Engineer: The target is the ribonuclease P protein component from a Thermotogaceae bacterium: MKKHAFPKTQRLSKDSEFVQVLRRGKSIETPYFVLLYLENPYGNDRIGISVKKKFGNAVKRNRLKRWVREVFRTRGRRGKETGGAHFDMIILPRKKLSSRFEEMTFGEIAKPILECFEKVDRIARARDDAAHPILSE

The starting binder is a nanobody, numbered sequentially along its chain: QVQLVESGGGLVQAGDSLRLSCAASGRLYEILYMGWFRQAPGKERERVASISRSGDSIDYADSVKGRFTISRDNAKRTLYLQMNTLKPEDTAVYYCAAKDYNNDLYWGQGTQVTVSS

Computed backbone of the complex, before any changes:
Amino acid sequence: MKKHAFPKTQRLSKDSEFVQVLRRGKSIETPYFVLLYLENPYGNDRIGISVKKKFGNAVKRNRLKRWVREVFRTRGRRGKETGGAHFDMIILPRKKLSSRFEEMTFGEIAKPILECFEKVDRIARARDDAAHPILSE
Amino acid sequence: QVQLVESGGGLVQAGDSLRLSCAASGRLYEILYMGWFRQAPGKERERVASISRSGDSIDYADSVKGRFTISRDNAKRTLYLQMNTLKPEDTAVYYCAAKDYNNDLYWGQGTQVTVSS
């Protein structure tokens, strides 16, 4: 808004905004994760993480949350410039991951987390192409 | 938990139309797909139609393509099945179903549709 264009938060932290993604977001499925996403007008992506208590104990859940945030923070630019579509997102681990998570390294889990973000980036580019068509390749 | 309640079934004549509704309640944000299944006496339950969370991915059984239309209204938390040009072969108990992000299925109790010739 008026204050700062760079987000003071890249976290989806307000309850009402979290609820909007949960209620209205589209979904992307991968073997280990579901990503809910909803276009936002704020010029940057925001991430929320929802890990149910059935996934594991607090240590396990907090480790997954930290790893997701790390991947999100370090994912690099992927066509996320002014004018491209941006999303509020919630990542949900599937129970298939729960049975394997304790035995996985960060490197092993980072790939499927990145896959979610790469799929969203493809959606963002497709919308940008439609809104700003360029001459034929 | 997700609860599903079907309504709109009944007895109709071949060629008639009927619209089924499924009221959904509970933790709906966990649901990725909703759909309609049917089971005729002596037969296995079969998928009739399914719709993704966003509505962008819709699938129909071959036997109902062009006659049935699935839709959803997120504001009303309701799934619909518009059934046109009904045939006696469409006679079955119709079930609303929802699949969550862990592939777990939730079922309604069913509503009877009977199509007389």

Where do they meet?

Analyst: At a patch where the target's Val34, Leu36 and Leu92 lie among charged residues, including Lys26, Glu29, Lys52, Arg94 and Lys95. All three of the nanobody's CDR loops reach it. The structures and outcomes here are computed predictions for the interface, not measurements.

Engineer: What happens with tyrosine 33 to glutamine and tyrosine 101 to glutamate?

Analyst: Predicted binding is far weaker, with no reliable placement of the binder. In CDR1, Tyr33 hydrogen-bonds to the target's Glu29, while CDR3's Tyr101 lies against its Val34, Leu92 and Arg94. A carboxylate probably suits that largely nonpolar surface poorly, but either replacement could be responsible.

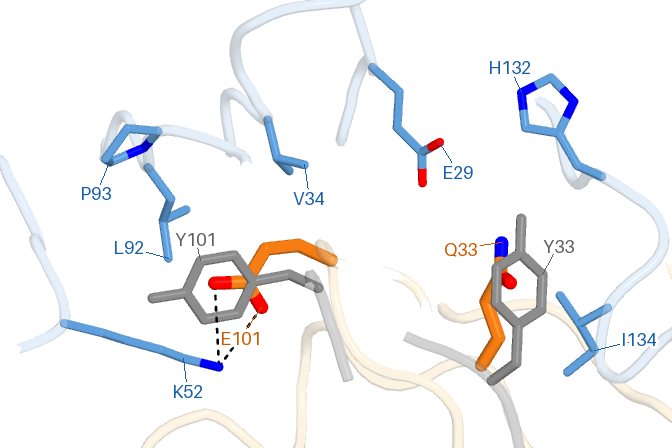
Tyrosine 33 to glutamine and tyrosine 101 to glutamate near the target's Glu29, Val34 and Leu92, with old side chains gray, new ones orange and target residues blue. Only one of the repeated predictions is pictured each time, with dashes for its possible hydrogen bonds; only those that persist from model to model count as bonds in the text.

Engineer: And serine 54 to glutamine, in CDR2?

Analyst: It is predicted to be harmless, but no gain. Glutamine still touches the target's Lys26 and adds a hydrogen bond to the Gly25 backbone. However, the binder shifts and its Asp56 loses a salt bridge to Lys26, which may cancel any benefit.

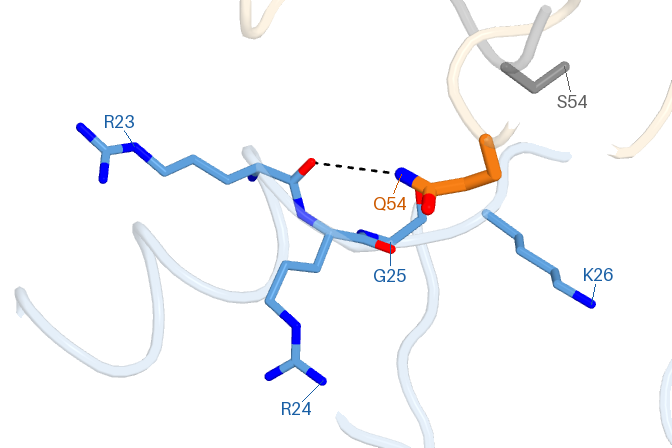
Serine 54 to glutamine beside the target's Gly25 and Lys26.

Engineer: What about serine 54 to asparagine?

Analyst: That is predicted to be helpful, and the variant becomes the parent sequence. The Asp56 salt bridge goes again, but Asn54 rests on the target's Lys26 and hydrogen-bonds to both the backbone and side chain of Ser27. The shorter amide seems to fit this strand better.

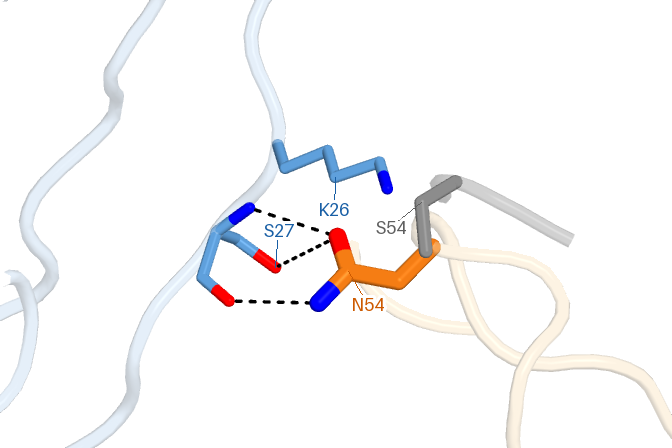
Serine 54 to asparagine beside the target's Lys26 and Ser27.

Engineer: Glutamate 30 to valine, with asparagine 102 to tyrosine?

Analyst: Predicted binding is stronger, and both carry forward. In CDR1, Val30 trades a salt bridge with the target's Lys52 for nonpolar contact with Leu36 and Leu92, while the binder's Asp100 pairs with Lys52 instead. In CDR3, Asn102 reaches only the target's Lys95, whereas Tyr102 spreads across Lys52, Lys54, Phe55, Arg94 and Lys95 and hydrogen-bonds to Ser98. Long basic side chains offer a ring plenty of hydrocarbon to lie on. Either replacement could supply the gain.

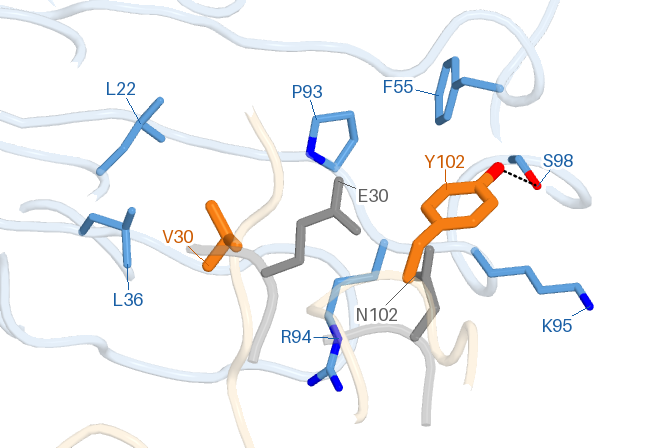
Glutamate 30 to valine and asparagine 102 to tyrosine with the target's Leu36, Phe55, Arg94, Lys95 and Ser98.

Engineer: Does leucine 105 to valine matter?

Analyst: The prediction is essentially unchanged, so the parent sequence stays. Neither side chain makes lasting contact with the target from this CDR3 position.

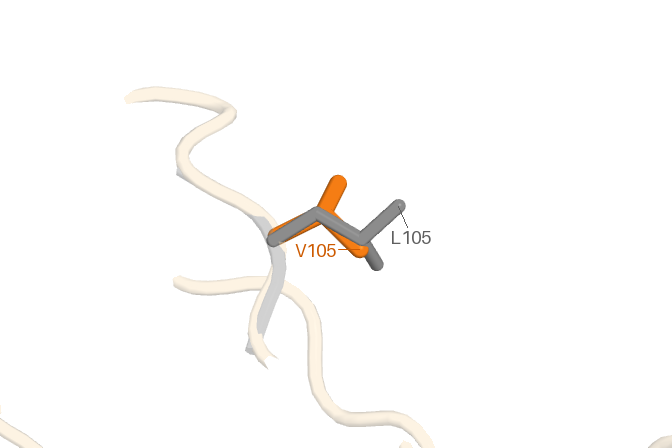
Leucine 105 to valine, with no target residue close enough to draw.

Engineer: How about leucine 28 to threonine and arginine 53 to lysine?

Analyst: The pair is predicted to be harmful and is dropped. CDR1's Leu28 leans on the target's Leu22, a contact threonine loses. In CDR2, Arg53 hydrogen-bonds to the target's backbone at Leu22 and Gly25. Lysine keeps the Leu22 bond and contact with Leu36, but misses Gly25. The cost may come from losing contacts with nothing in return.

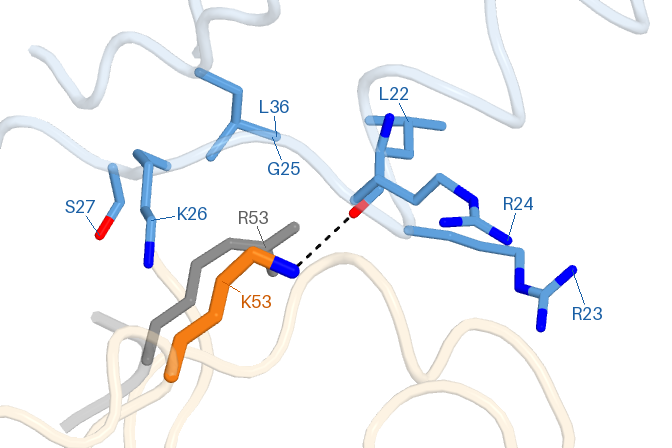
Arginine 53 to lysine near the target's Leu22, Gly25 and Leu36.

Engineer: And leucine 28 to glutamate, arginine 53 to histidine and aspartate 104 to alanine?

Analyst: Together they give stronger predicted binding and form the new parent sequence. Glu28 leaves the target's Leu22 for a salt bridge with Lys52, and the binder's Tyr29 settles against Leu22 and Arg23. His53 gives up arginine's contacts to lie along the target's Lys26 and Ser27, hydrogen-bonding to the latter. CDR3 loses the salt bridges of Asp104 to the target's Lys52 and Lys54, and of Asp100 to Lys52. The new contacts apparently outweigh the losses, though no single replacement can be credited.

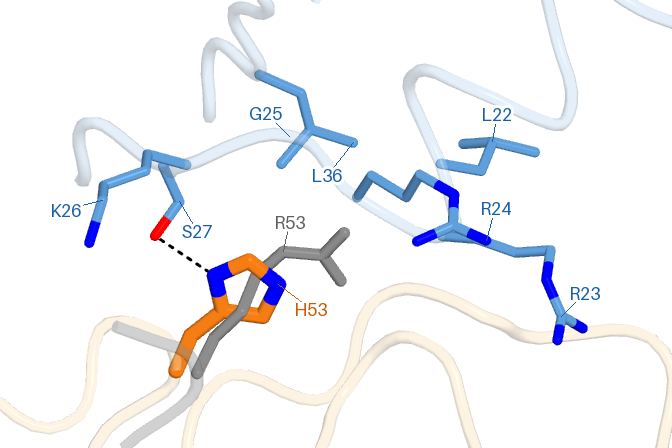
Arginine 53 to histidine near the target's Leu22, Lys26 and Ser27.

Engineer: Leucine 32 to phenylalanine, tyrosine 33 to histidine and tyrosine 101 to glycine?

Analyst: This variant is predicted to be very harmful, and its position on the target is uncertain. In the parent sequence, CDR1's Leu32 and Tyr33 cover the target's Glu29, and Leu32 shares Val34 with Tyr101. Glycine removes a whole ring and phenylalanine may crowd the site, but these are only inferences.

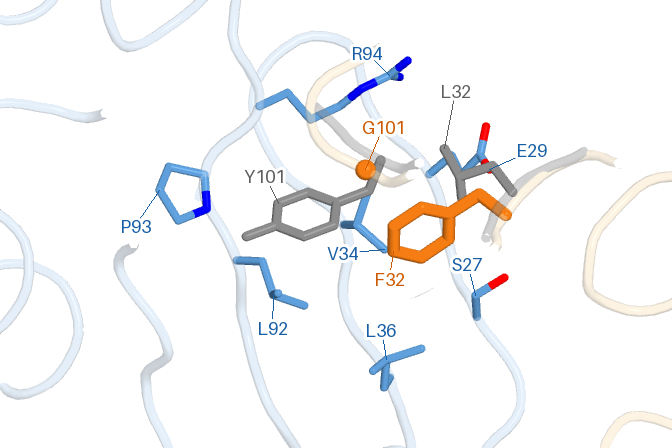
Leucine 32 to phenylalanine and tyrosine 101 to glycine near the target's Glu29, Val34 and Leu92.

Engineer: What of asparagine 54 to serine with tyrosine 102 to aspartate?

Analyst: Predicted binding is much weaker. Ser54 only grazes the target's Ser27, losing asparagine's hydrogen bonds. Asp102 forms salt bridges with the target's Lys52 and Lys54 but gives up Arg94 and Ser98. Exposed charge pairs compete with water and may not repay the lost ring, although undoing the helpful replacement at 54 probably contributes too.

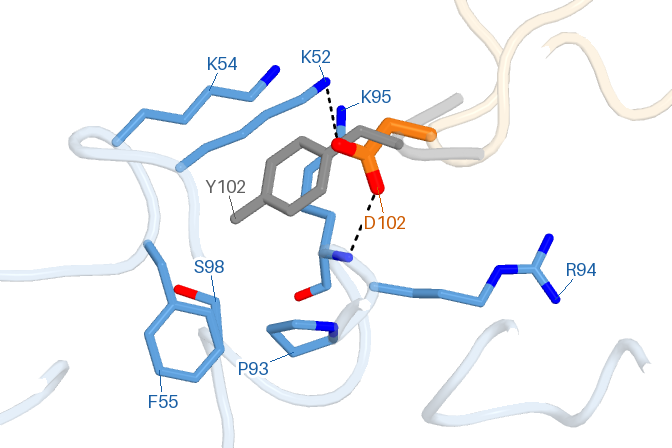
Tyrosine 102 to aspartate among the target's Lys52, Lys54, Arg94 and Lys95.

Engineer: Tyrosine 101 to lysine and tyrosine 102 to histidine?

Analyst: The predicted harm is large. Lys101 keeps the target's Leu92 and the backbone hydrogen bond with Arg94, but loses Val34 and Lys52. His102 stays on Arg94 and Lys95 without reaching Lys52, Lys54 or Ser98. The binder's Glu28 also loses its salt bridge. Less coverage and added positive charge on a basic surface are plausible causes.

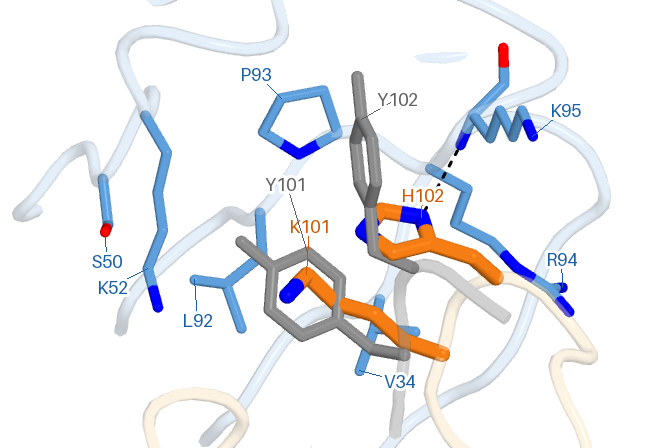
Tyrosine 101 to lysine and tyrosine 102 to histidine near the target's Val34, Lys52, Leu92, Arg94 and Lys95.

Engineer: And tyrosine 29 to asparagine?

Analyst: It is predicted to be harmless, without displacing the parent sequence. Asparagine loses the ring's contact with the target's Leu22 and Arg23. The binder's Glu28 leaves Lys52 to touch Leu22 and pair with Arg23, perhaps compensating.

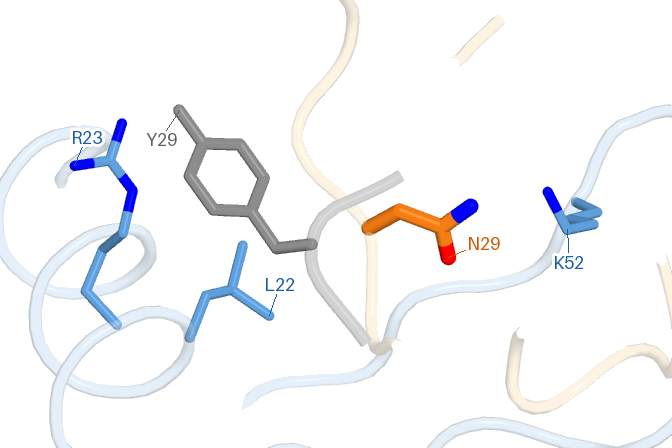
Tyrosine 29 to asparagine near the target's Leu22, Arg23 and Lys52.

Engineer: Tyrosine 29 to serine, together with leucine 32 to isoleucine?

Analyst: Here predicted binding is weaker. Ser29 also loses the target's Leu22 and Arg23, and the binder's Glu28 again switches to Arg23. Ile32 keeps the target's Val34, but both it and neighbouring Tyr33 lose Glu29. Since position 29 tolerates asparagine, isoleucine's different branching is the likelier cause, though it is not tested alone.

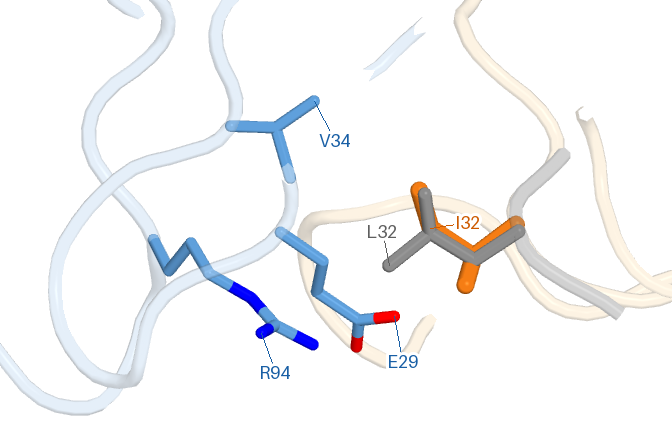
Leucine 32 to isoleucine beside the target's Glu29 and Val34.

Engineer: What about tyrosine 33 to histidine, asparagine 54 to leucine and tyrosine 101 to valine?

Analyst: Predicted binding falls sharply, and no dependable arrangement emerges. Leucine's side chain cannot make Asn54's hydrogen bonds to the target's Ser27, and the smaller residues at 33 and 101 may fall short of its Glu29 and Val34. Their shares cannot be separated.

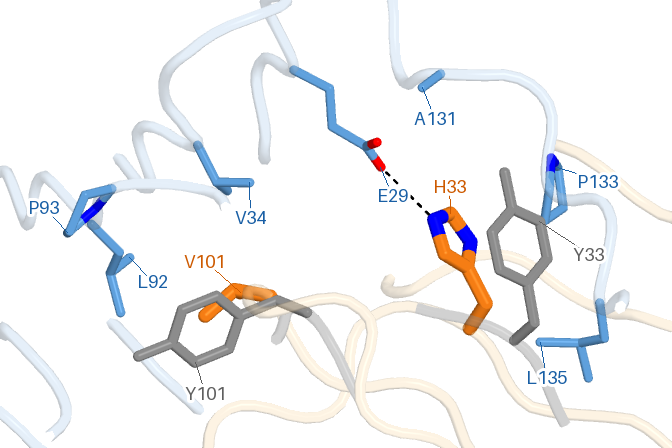
Tyrosine 33 to histidine and tyrosine 101 to valine near the target's Glu29, Val34 and Leu92.

Engineer: Glutamate 28 to threonine and asparagine 54 to aspartate?

Analyst: These are predicted to be very harmful, leaving the binding geometry in doubt. Threonine cannot form Glu28's salt bridge with the target's Lys52. Aspartate has asparagine's shape but lacks its side-chain hydrogen-bond donor, which the target's Ser27 may need.

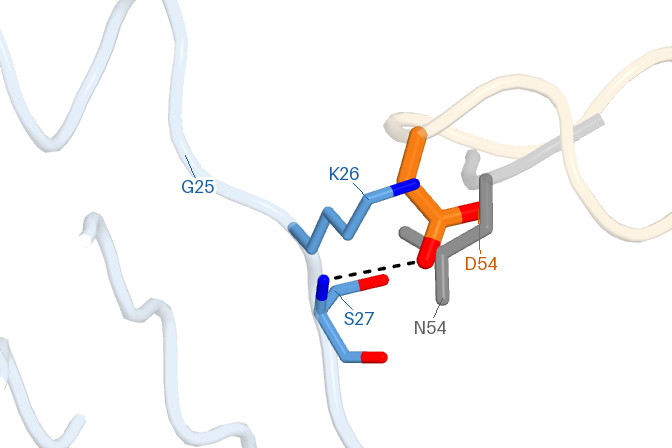
Asparagine 54 to aspartate beside the target's Gly25, Lys26 and Ser27.

Engineer: Leucine 32 to asparagine, tyrosine 101 to phenylalanine and asparagine 103 to valine?

Analyst: The variant has far weaker predicted binding. Asn32 hydrogen-bonds to the target's Glu29 but loses Val34, while the binder's Tyr33 loses its own bond to Glu29. Phe101 touches the target's Glu29 and Val34 but leaves Lys52, Leu92 and Arg94. Val103 meets Lys95, where asparagine merely brushes Arg94. The loops seem to rearrange, so tyrosine's missing hydroxyl cannot be singled out.

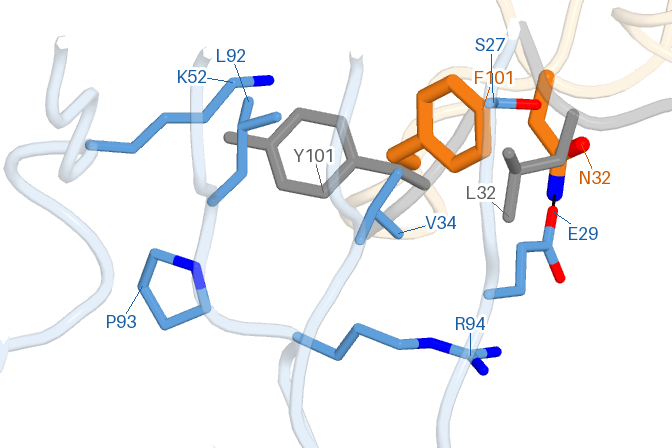
Leucine 32 to asparagine and tyrosine 101 to phenylalanine near the target's Glu29, Val34, Leu92 and Arg94.

Engineer: Which design is best overall?

Analyst: The parent sequence carrying Glu28, Val30, His53, Asn54, Tyr102 and Ala104. Its interface is modelled with confidence, and predicted binding is far stronger than at the start: QVQLVESGGGLVQAGDSLRLSCAASGREYVILYMGWFRQAPGKERERVASISHNGDSIDYADSVKGRFTISRDNAKRTLYLQMNTLKPEDTAVYYCAAKDYYNALYWGQGTQVTVSS

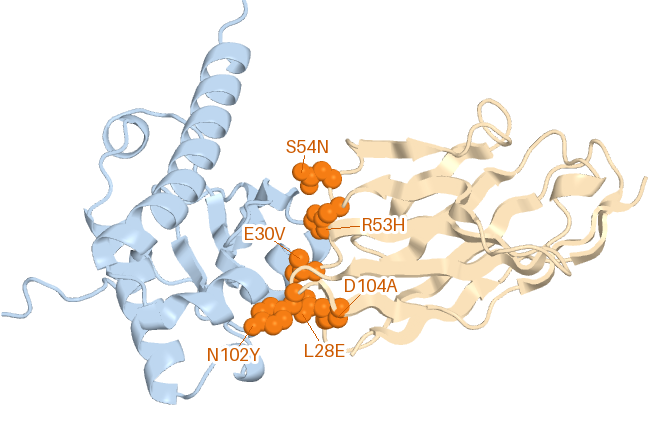
The whole final complex, with the target pale blue, the binder pale orange and side chains that differ from the start as orange spheres.

Engineer: So what does this target want from a binder?

Analyst: The predictions favor covering its Val34, Leu36 and Leu92 with the binder's Val30, Leu32 and Tyr101, while Tyr33 hydrogen-bonds to the target's Glu29. They favor a broad ring at binder position 102, against the basic side chains and within reach of the target's Ser98. The target's Lys26 and Ser27 suit compact hydrogen-bonding partners, with Asn54 best supported and His53 alongside. An acid at binder position 28 can pair with the target's Lys52 or Arg23, and positions 29 and 105 show some tolerance.

Avoid trading the binder's tyrosines for charged or smaller residues at 33, 101 and 102, or disturbing Leu32 and Asn54, bearing in mind that this evidence comes from combined replacements. Although the site is basic, the predictions favor close packing and well-placed hydrogen bonds over simply adding negative charge.